# Side-chain requirements of a minibinder against ThiS

The target is the bacterial sulfur carrier protein ThiS.

Target sequence: MTVSVNGEPRDIPAGLTLDRLVASFSAAPSGVAAAVNETVVPRGQWPATALADGDRVEVLTAVQGG

Starting minibinder sequence: SKSPKELIAEALERLKERYERGGKTDKAAKKAGIAFFGDLENIEEAVKADPEISEEEAAKWISKIDKLQDLVNKLLKNPGAFEEAMKEFKRILN

A model of the two together, with the target as the first chain:
Amino acid sequence: MTVSVNGEPRDIPAGLTLDRLVASFSAAPSGVAAAVNETVVPRGQWPATALADGDRVEVLTAVQGG
Amino acid sequence: SKSPKELIAEALERLKERYERGGKTDKAAKKAGIAFFGDLENIEEAVKADPEISEEEAAKWISKIDKLQDLVNKLLKNPGAFEEAMKEFKRILN
């Protein structure tokens, strides 16, 4: 299935969860924020957030302290 | 060590700076808001981990952070209202 990540189409396995998608960008989840379809998804909910065909995902660097 | 209020105030300054550097557009507001939500998640974890913050004090800050994060999602739905959102963020913090 196809989603958009930061404006770019990306082909992903059906039922892929947000935590797994984000892991392909960064190993450090504390440095990343993610939104799906203009709603920010808290990090604790990423493993329970299954992506659907046509979803729009934004993945951005958050401040990592110091 | 910085207090939770100081950490949130700094994150709020970064929100404003990201918005301005991004050209004060709806896109800039959305990106800045997403990053601010993440900054707030980091602060919430720091509050929970701080042995010098009582359970009651931590709960008060976590409640404020939840309200700020709810406002971020409202900003993402109406990014043209960035200045109004900034006023509300400041009111919740203070």

All structures and outcomes described here are computed predictions rather than measurements, and real binding may differ.

## Binder helix 2 and its surroundings

The first variant changes binder phenylalanine 37 to tyrosine, in helix 2, where the original ring rests against target Val40 and Pro42. Relative to the starting design, the mutation is predicted to make a better binder. Tyr37 stays on Val40 but leaves Pro42, and binder Asn73 and Leu76 gain contact with target Thr39, although binder Arg14 and Asn42 lose their links to target Val63 and Ser30, respectively. The added hydroxyl may favor a small shift that seats helix 3 more closely. This variant becomes the incumbent, the best design so far and the basis for further mutations.

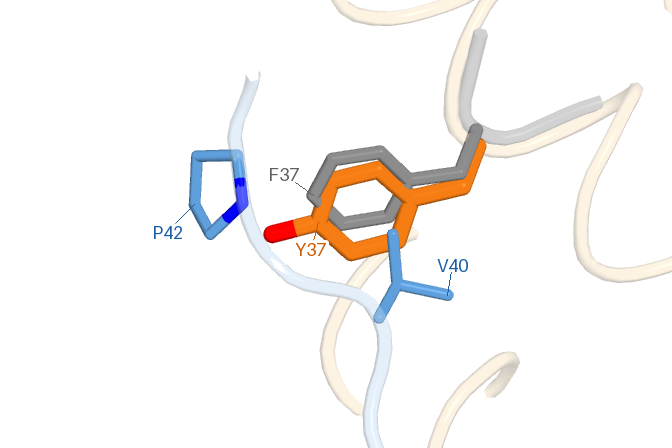
Phenylalanine 37 to tyrosine, with the old side chain in gray, the new one in orange, and target Val40 and Pro42 in blue. Throughout, dashed lines are the polar contacts of just the one model drawn; the text follows the consensus of the predictions, so the two can differ.

The next variant combines tyrosine 37 to isoleucine with leucine 76 to asparagine. The tyrosine touches target Val40, while the leucine, in helix 3, lies against target Glu38 and Thr39. Predicted binding is greatly reduced, and the pair is discarded. No reliable bound arrangement emerges. Losing an aromatic ring while making a nonpolar contact polar plausibly removes too much packing, but the two effects cannot be separated.

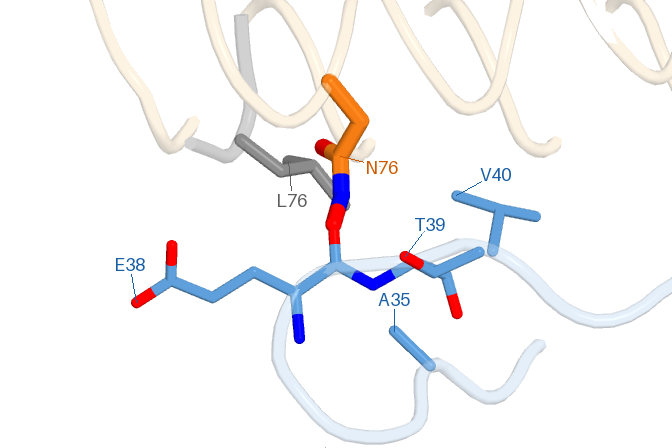
Leucine 76 to asparagine, beside target Ala35, Glu38, Thr39 and Val40.

Glycine 38 to leucine adds a side chain where helix 2 only grazes target Ala33 and Arg43. Modelled binding worsens, so the glycine stays. Leu38 does reach target Gly31 and Ala33, but target Arg43 loses its salt bridge to binder Glu41 and its hydrogen bonds to binder Glu41 and Asn42. The extra bulk probably obstructs the close approach that these polar interactions need.

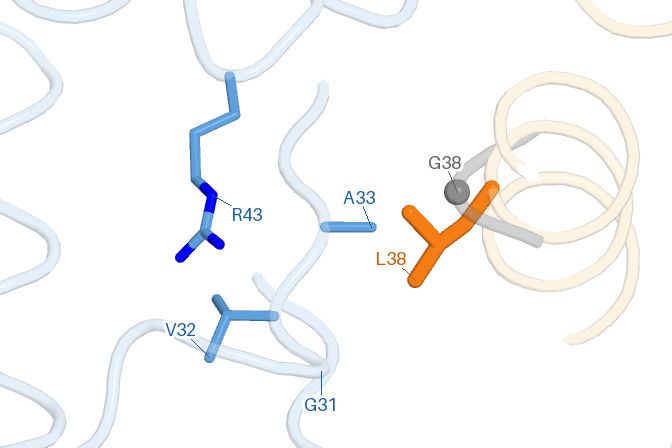
Glycine 38 to leucine, with target Gly31, Val32, Ala33 and Arg43.

Aspartate 39 to glutamate lengthens a helix 2 side chain that has no persistent target contact in the incumbent. Its expected effect is to strengthen binding greatly. Glu39 lies against Val63 and Gln64 in the target's C-terminal tail. Binder Arg14 also meets Gln64, and binder Asn42 gains hydrogen bonds to the backbone of target Ser30 and Gln64. Since the charge is unchanged, the likely advantage is the reach of an additional methylene group. The mutation is carried forward.

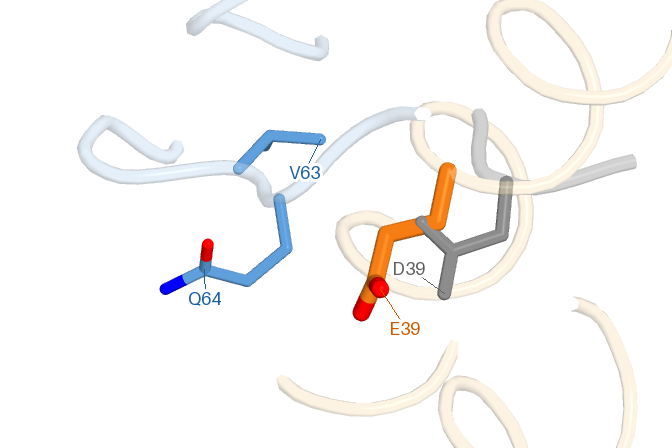
Aspartate 39 to glutamate, beside target Val63 and Gln64.

One helical turn away, alanine 35 to glutamate replaces a methyl group that just brushes target Val63. The prediction is strongly unfavorable, and the incumbent stands. Glu35 contacts target Leu60, while binder Glu39 trades target Gln64 for Ala62. Binder Arg14 also leaves Gln64, and binder Ile34 loses target Ala34. In this sequence, the larger side chain may gain its own contact at the expense of the hold on the tail.

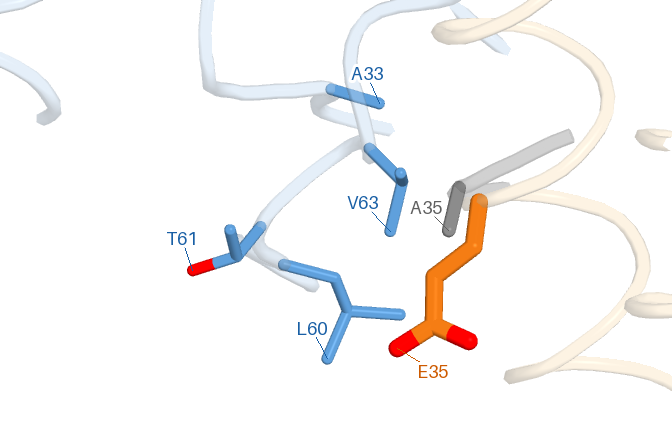
Alanine 35 to glutamate, with target Ala33, Leu60, Thr61 and Val63.

## Helix 3 and the periphery of the interface

Leucine 15 to methionine alters a helix 1 residue that makes no sustained contact with ThiS. Relative to the incumbent, the variant is predicted to be a roughly equivalent binder, and it is not adopted. Met15 likewise stays off the target, consistent with a mild exchange between nonpolar side chains of similar size.

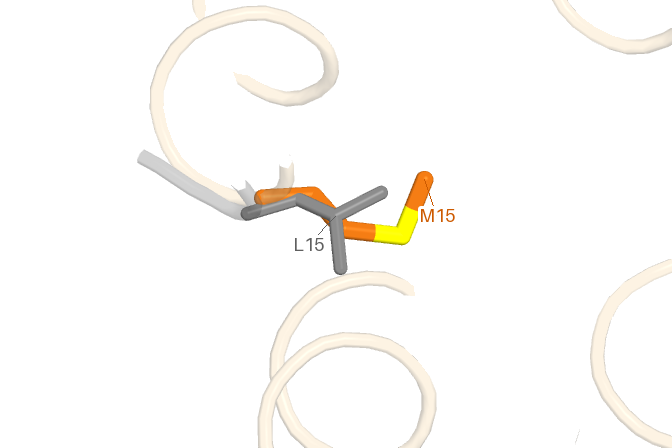
Leucine 15 to methionine, with no target residue near enough to show.

Leucine 76 to phenylalanine places an aromatic ring where helix 3 meets target Glu38 and Thr39. Computed binding is sharply reduced, and the leucine is retained. The variant cannot be placed on the target with confidence, so its contacts offer no explanation. One possibility is that a large, rigid ring fits poorly against this loop despite being hydrophobic.

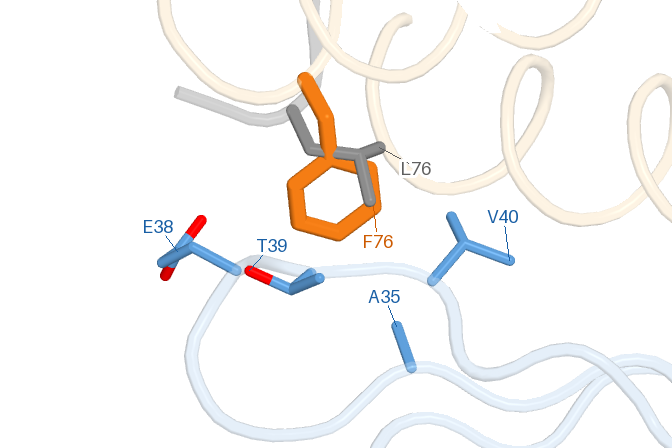
Leucine 76 to phenylalanine, near target Ala35, Glu38, Thr39 and Val40.

Threonine 25 to serine removes a methyl group from a binder loop residue with no stable partner on the target. Predicted binding holds at about the same level, and the incumbent is kept. Ser25 finds no partner either, and it preserves the hydroxyl, so the interface probably experiences little change.

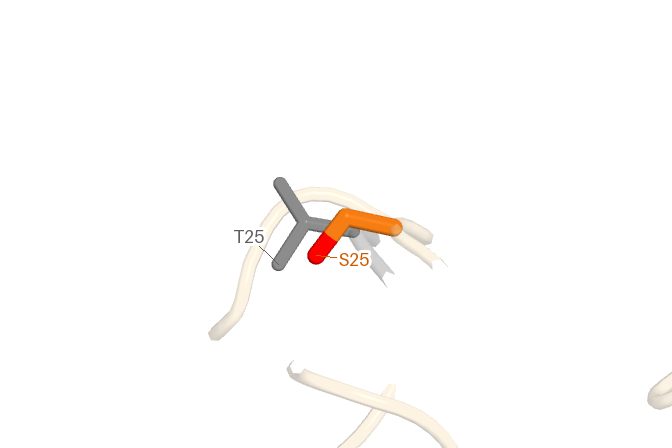
Threonine 25 to serine, with no target residue in the immediate vicinity.

Two earlier mutations now return together: leucine 15 to methionine, away from the target, and alanine 35 to glutamate, where the alanine lightly touches target Val63. The combination is predicted to be favorable, and both enter the incumbent. Met15 remains out of contact and Glu35 again meets target Leu60. This time binder Ile34 gains target Val40, and binder Glu39 hydrogen bonds to the backbone of target Gln64, while binder Glu41 leaves target Pro42.

Separately, one mutation is about neutral and the other strongly detrimental, so their predicted effects do not add. Met15 might adjust the packing of the binder's helices to accommodate Glu35, but the contacts do not establish a mechanism.

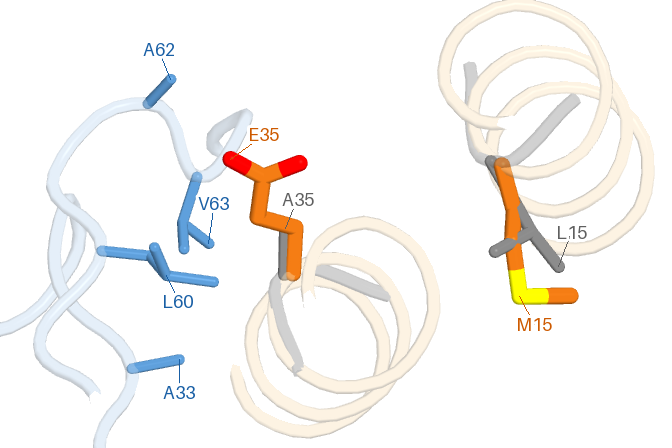
Alanine 35 to glutamate and leucine 15 to methionine, with target Ala33, Leu60, Ala62 and Val63.

Lysine 90 to arginine exchanges basic residues at a helix 4 position that does not engage ThiS. The expected effect is to leave binding much as it is, and the mutation is set aside. Arg90 makes no lasting contact, although binder Asn42 gains some packing against target Ser30. Conserving the charge outside the interface presumably disturbs little.

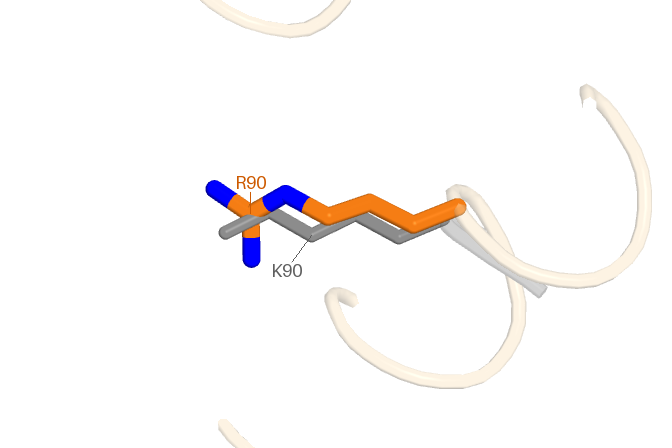
Lysine 90 to arginine, with no target residue close enough to appear.

Leucine 76 to isoleucine keeps the size of the side chain lying on target Glu38 and Thr39 but moves its branch toward the backbone. The modelled variant is a far poorer binder than the incumbent and is dropped. Ile76 retains Glu38 but loses Thr39. Across the interface, binder Arg14 slips from target Gln64 to Val63, and the incumbent's hydrogen bonds from binder Arg18 and Glu39 to the tail backbone disappear. Shape at position 76 therefore seems to influence how the whole binder sits.

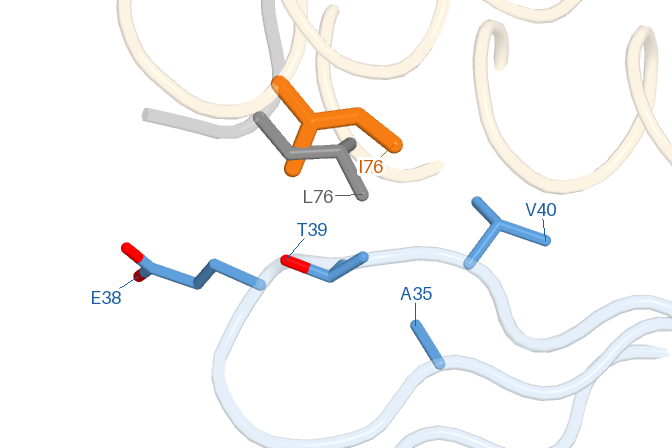
Leucine 76 to isoleucine, alongside target Ala35, Glu38, Thr39 and Val40.

## Contacts with the target's central loop and tail

In helix 1, leucine 7 to lysine accompanies arginine 14 to tyrosine. Leu7 has no regular target contact, whereas Arg14 rests on target Gln64. Predicted binding is much reduced, and neither mutation is kept. Lys7 stays clear of the target and Tyr14 only skims target Val63. Binder Arg18, Ile34 and Asn42 lose interactions with target Ala62, Val40 and Ser30, respectively. The ring may be a poor substitute for the flexible arginine, though a new charge at position 7 could also disturb the binder's fold.

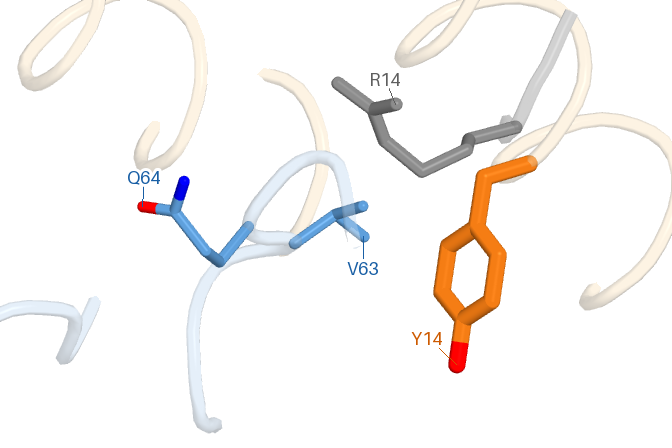
Arginine 14 to tyrosine, beside target Val63 and Gln64.

Another variant pairs tyrosine 37 to asparagine with lysine 77 to threonine. The tyrosine covers target Val40, and the lysine, in helix 3, hydrogen bonds to target Thr39 and the backbone of target Glu38. Computed binding worsens severely, leaving the incumbent in place. There is no dependable model of this complex. Both replacements are shorter and may fail to reach the target loop, but neither can be blamed individually.

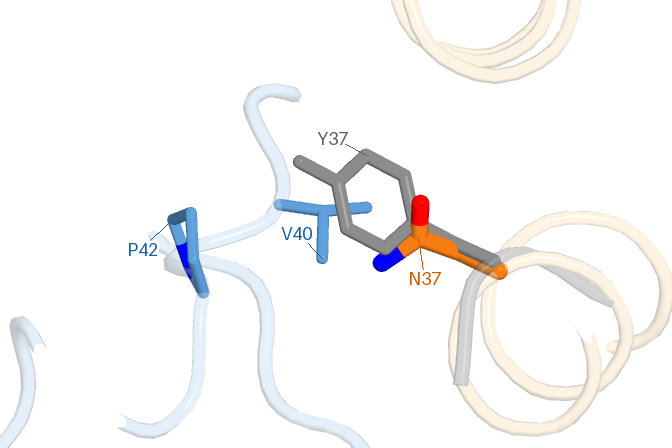
Tyrosine 37 to asparagine, with the variant superimposed on the earlier design's pose near target Val40 and Pro42.

Tyrosine 37 to phenylalanine restores the original ring, now together with glycine 38 to asparagine. In the incumbent, Tyr37 touches target Val40 and the Gly38 backbone hydrogen bonds to target Arg43. The pair is expected to weaken binding greatly and is rejected. Phe37 contacts target Val40 and Pro42, Asn38 bonds to Arg43, and binder Glu41 regains Pro42. However, binder Arg14 and Arg18 lose their tail contacts, and binder Ile34 loses Val40. Crowding at position 38 and removal of the hydroxyl could both contribute, as the earlier single mutations suggest.

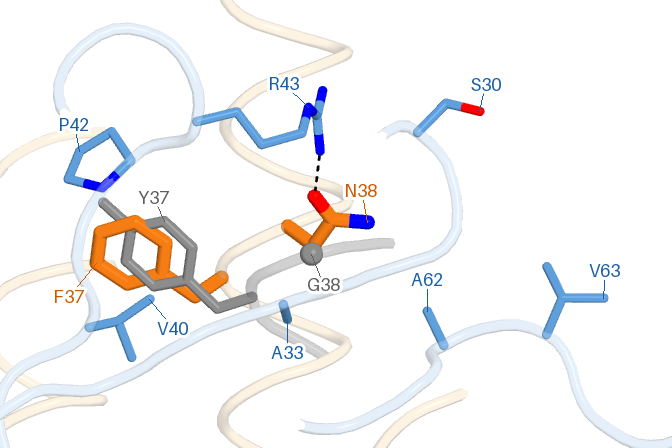
Glycine 38 to asparagine and tyrosine 37 to phenylalanine, among target residues including Val40, Pro42 and Arg43.

Lysine 77 to glutamate reverses the charge of the residue that hydrogen bonds to target Thr39 and the Glu38 backbone. The computed effect is highly unfavorable, and the lysine remains. Glu77 finds no steady partner. Binder Lys30 gains packing on target Glu38, but tail interactions made by binder Arg14, Arg18 and Glu39 are lost. A carboxylate cannot replace lysine as a hydrogen bond donor, and repulsion from target Glu38 probably adds to the cost.

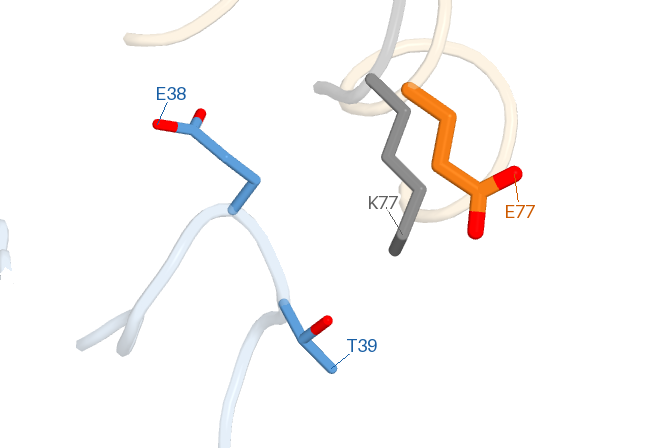
Lysine 77 to glutamate, next to target Glu38 and Thr39.

Arginine 18 to glutamate reverses a charge in helix 1, where the arginine hydrogen bonds to the backbone of target Ala62. Compared with the incumbent, this is predicted to give a much poorer binder, and it is not taken forward. Glu18 does not engage the target, binder Arg14 and Glu39 lose interactions with target Gln64, and binder Ile34 leaves target Val40. A long hydrogen bond donor here may help hold the tail where other binder residues can reach it.

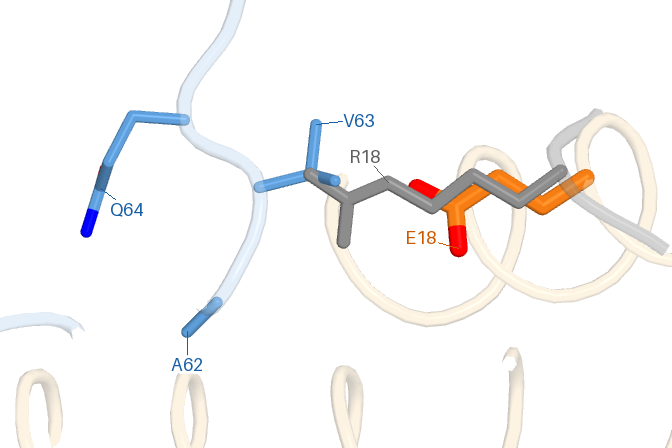
Arginine 18 to glutamate, with target Ala62, Val63 and Gln64.

## Helix 2 between target Arg43 and the tail

Glycine 38 to leucine recurs in the present incumbent, whose glycine backbone hydrogen bonds to target Arg43. Modelled binding is drastically reduced, and the glycine is kept. The prediction yields no trustworthy placement of the binder. Together with the other variants at this position, the result suggests that the helix passes too close to ThiS to accept a sizeable side chain.

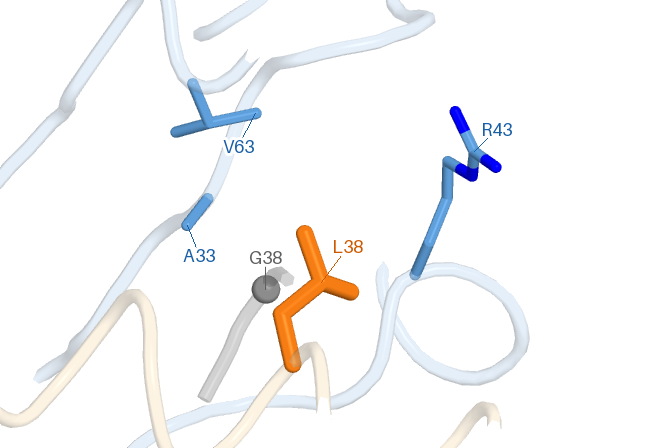
Glycine 38 to leucine, near target Ala33, Arg43 and Val63.

Glutamate 39 to valine puts a short, branched side chain in place of one that lies along target Val63 and Gln64 and hydrogen bonds to the Gln64 backbone. Predicted binding worsens greatly, so the glutamate stays. Val39 touches target Ala62 instead, while binder Arg18 and Asn42 lose hydrogen bonds to the tail and binder Ile34 loses target Val40. As with aspartate, insufficient reach is a plausible cause, and valine also lacks a polar end group.

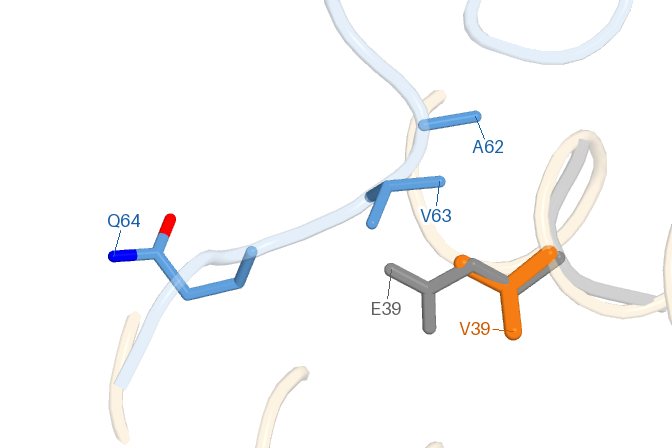
Glutamate 39 to valine, beside target Ala62, Val63 and Gln64.

Asparagine 42 to glutamine extends an amide side chain by one methylene. The asparagine hydrogen bonds to target Arg43 and to the backbone of target Ser30 and Gln64, and it rests against target Gly65. The mutation is expected to weaken binding severely and is not retained. Gln42 keeps no stable contact, and binder Arg14, Arg18 and Ile34 lose interactions too. The longer side chain probably carries its amide beyond the point where these parts of the target converge.

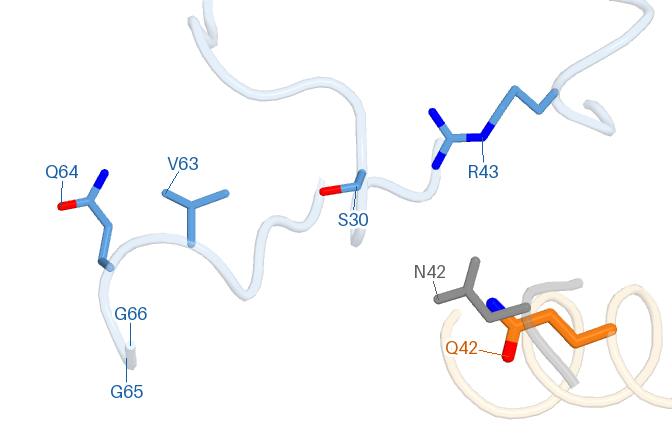
Asparagine 42 to glutamine, with target Ser30, Arg43 and the tail from Val63 to Gly66.

## The interface as a whole

The best design overall carries leucine 15 to methionine, alanine 35 to glutamate, phenylalanine 37 to tyrosine and aspartate 39 to glutamate. It is predicted to bind far better than the starting design, and its interface is modelled with confidence.

Final sequence: SKSPKELIAEALERMKERYERGGKTDKAAKKAGIEFYGELENIEEAVKADPEISEEEAAKWISKIDKLQDLVNKLLKNPGAFEEAMKEFKRILN

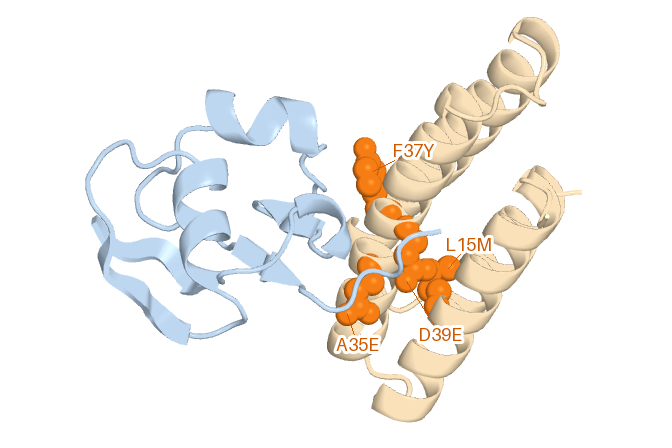
The final complex, with the target in pale blue, the binder in pale orange, and side chains that differ from the start as orange spheres.

The predictions favor a binder whose helix 2 carries the center of the interface. Nonpolar Ile34 covers target Ala33, Ala35, Val40, Glu58 and Leu60, while binder Lys30 and Glu41 form salt bridges with target Glu38 and Arg43, respectively, although no variant tests these positions directly. Among the tested binder positions, the preferences are tyrosine at 37 against target Val40, glycine at 38 for close approach, glutamate at 39 to reach the tail, and the short amide of asparagine at 42. Glutamate at 35 is favored only alongside methionine at 15.

On the binder's flanks, the predictions favor long basic side chains, with Arg18 and probably Arg14 toward the target's tail and Lys77 toward target Glu38 and Thr39. Against that same loop, binder position 76 prefers leucine over both its isomer and an aromatic ring. The changes to avoid are bulk at 38, shorter side chains at 39, a longer amide at 42, reshaping at 76, and negative charge at 18 or 77. Conservative changes away from the target offer little alone, whereas many of the large predicted losses coincide with a looser hold on the target's tail from Ala62 to Gln64.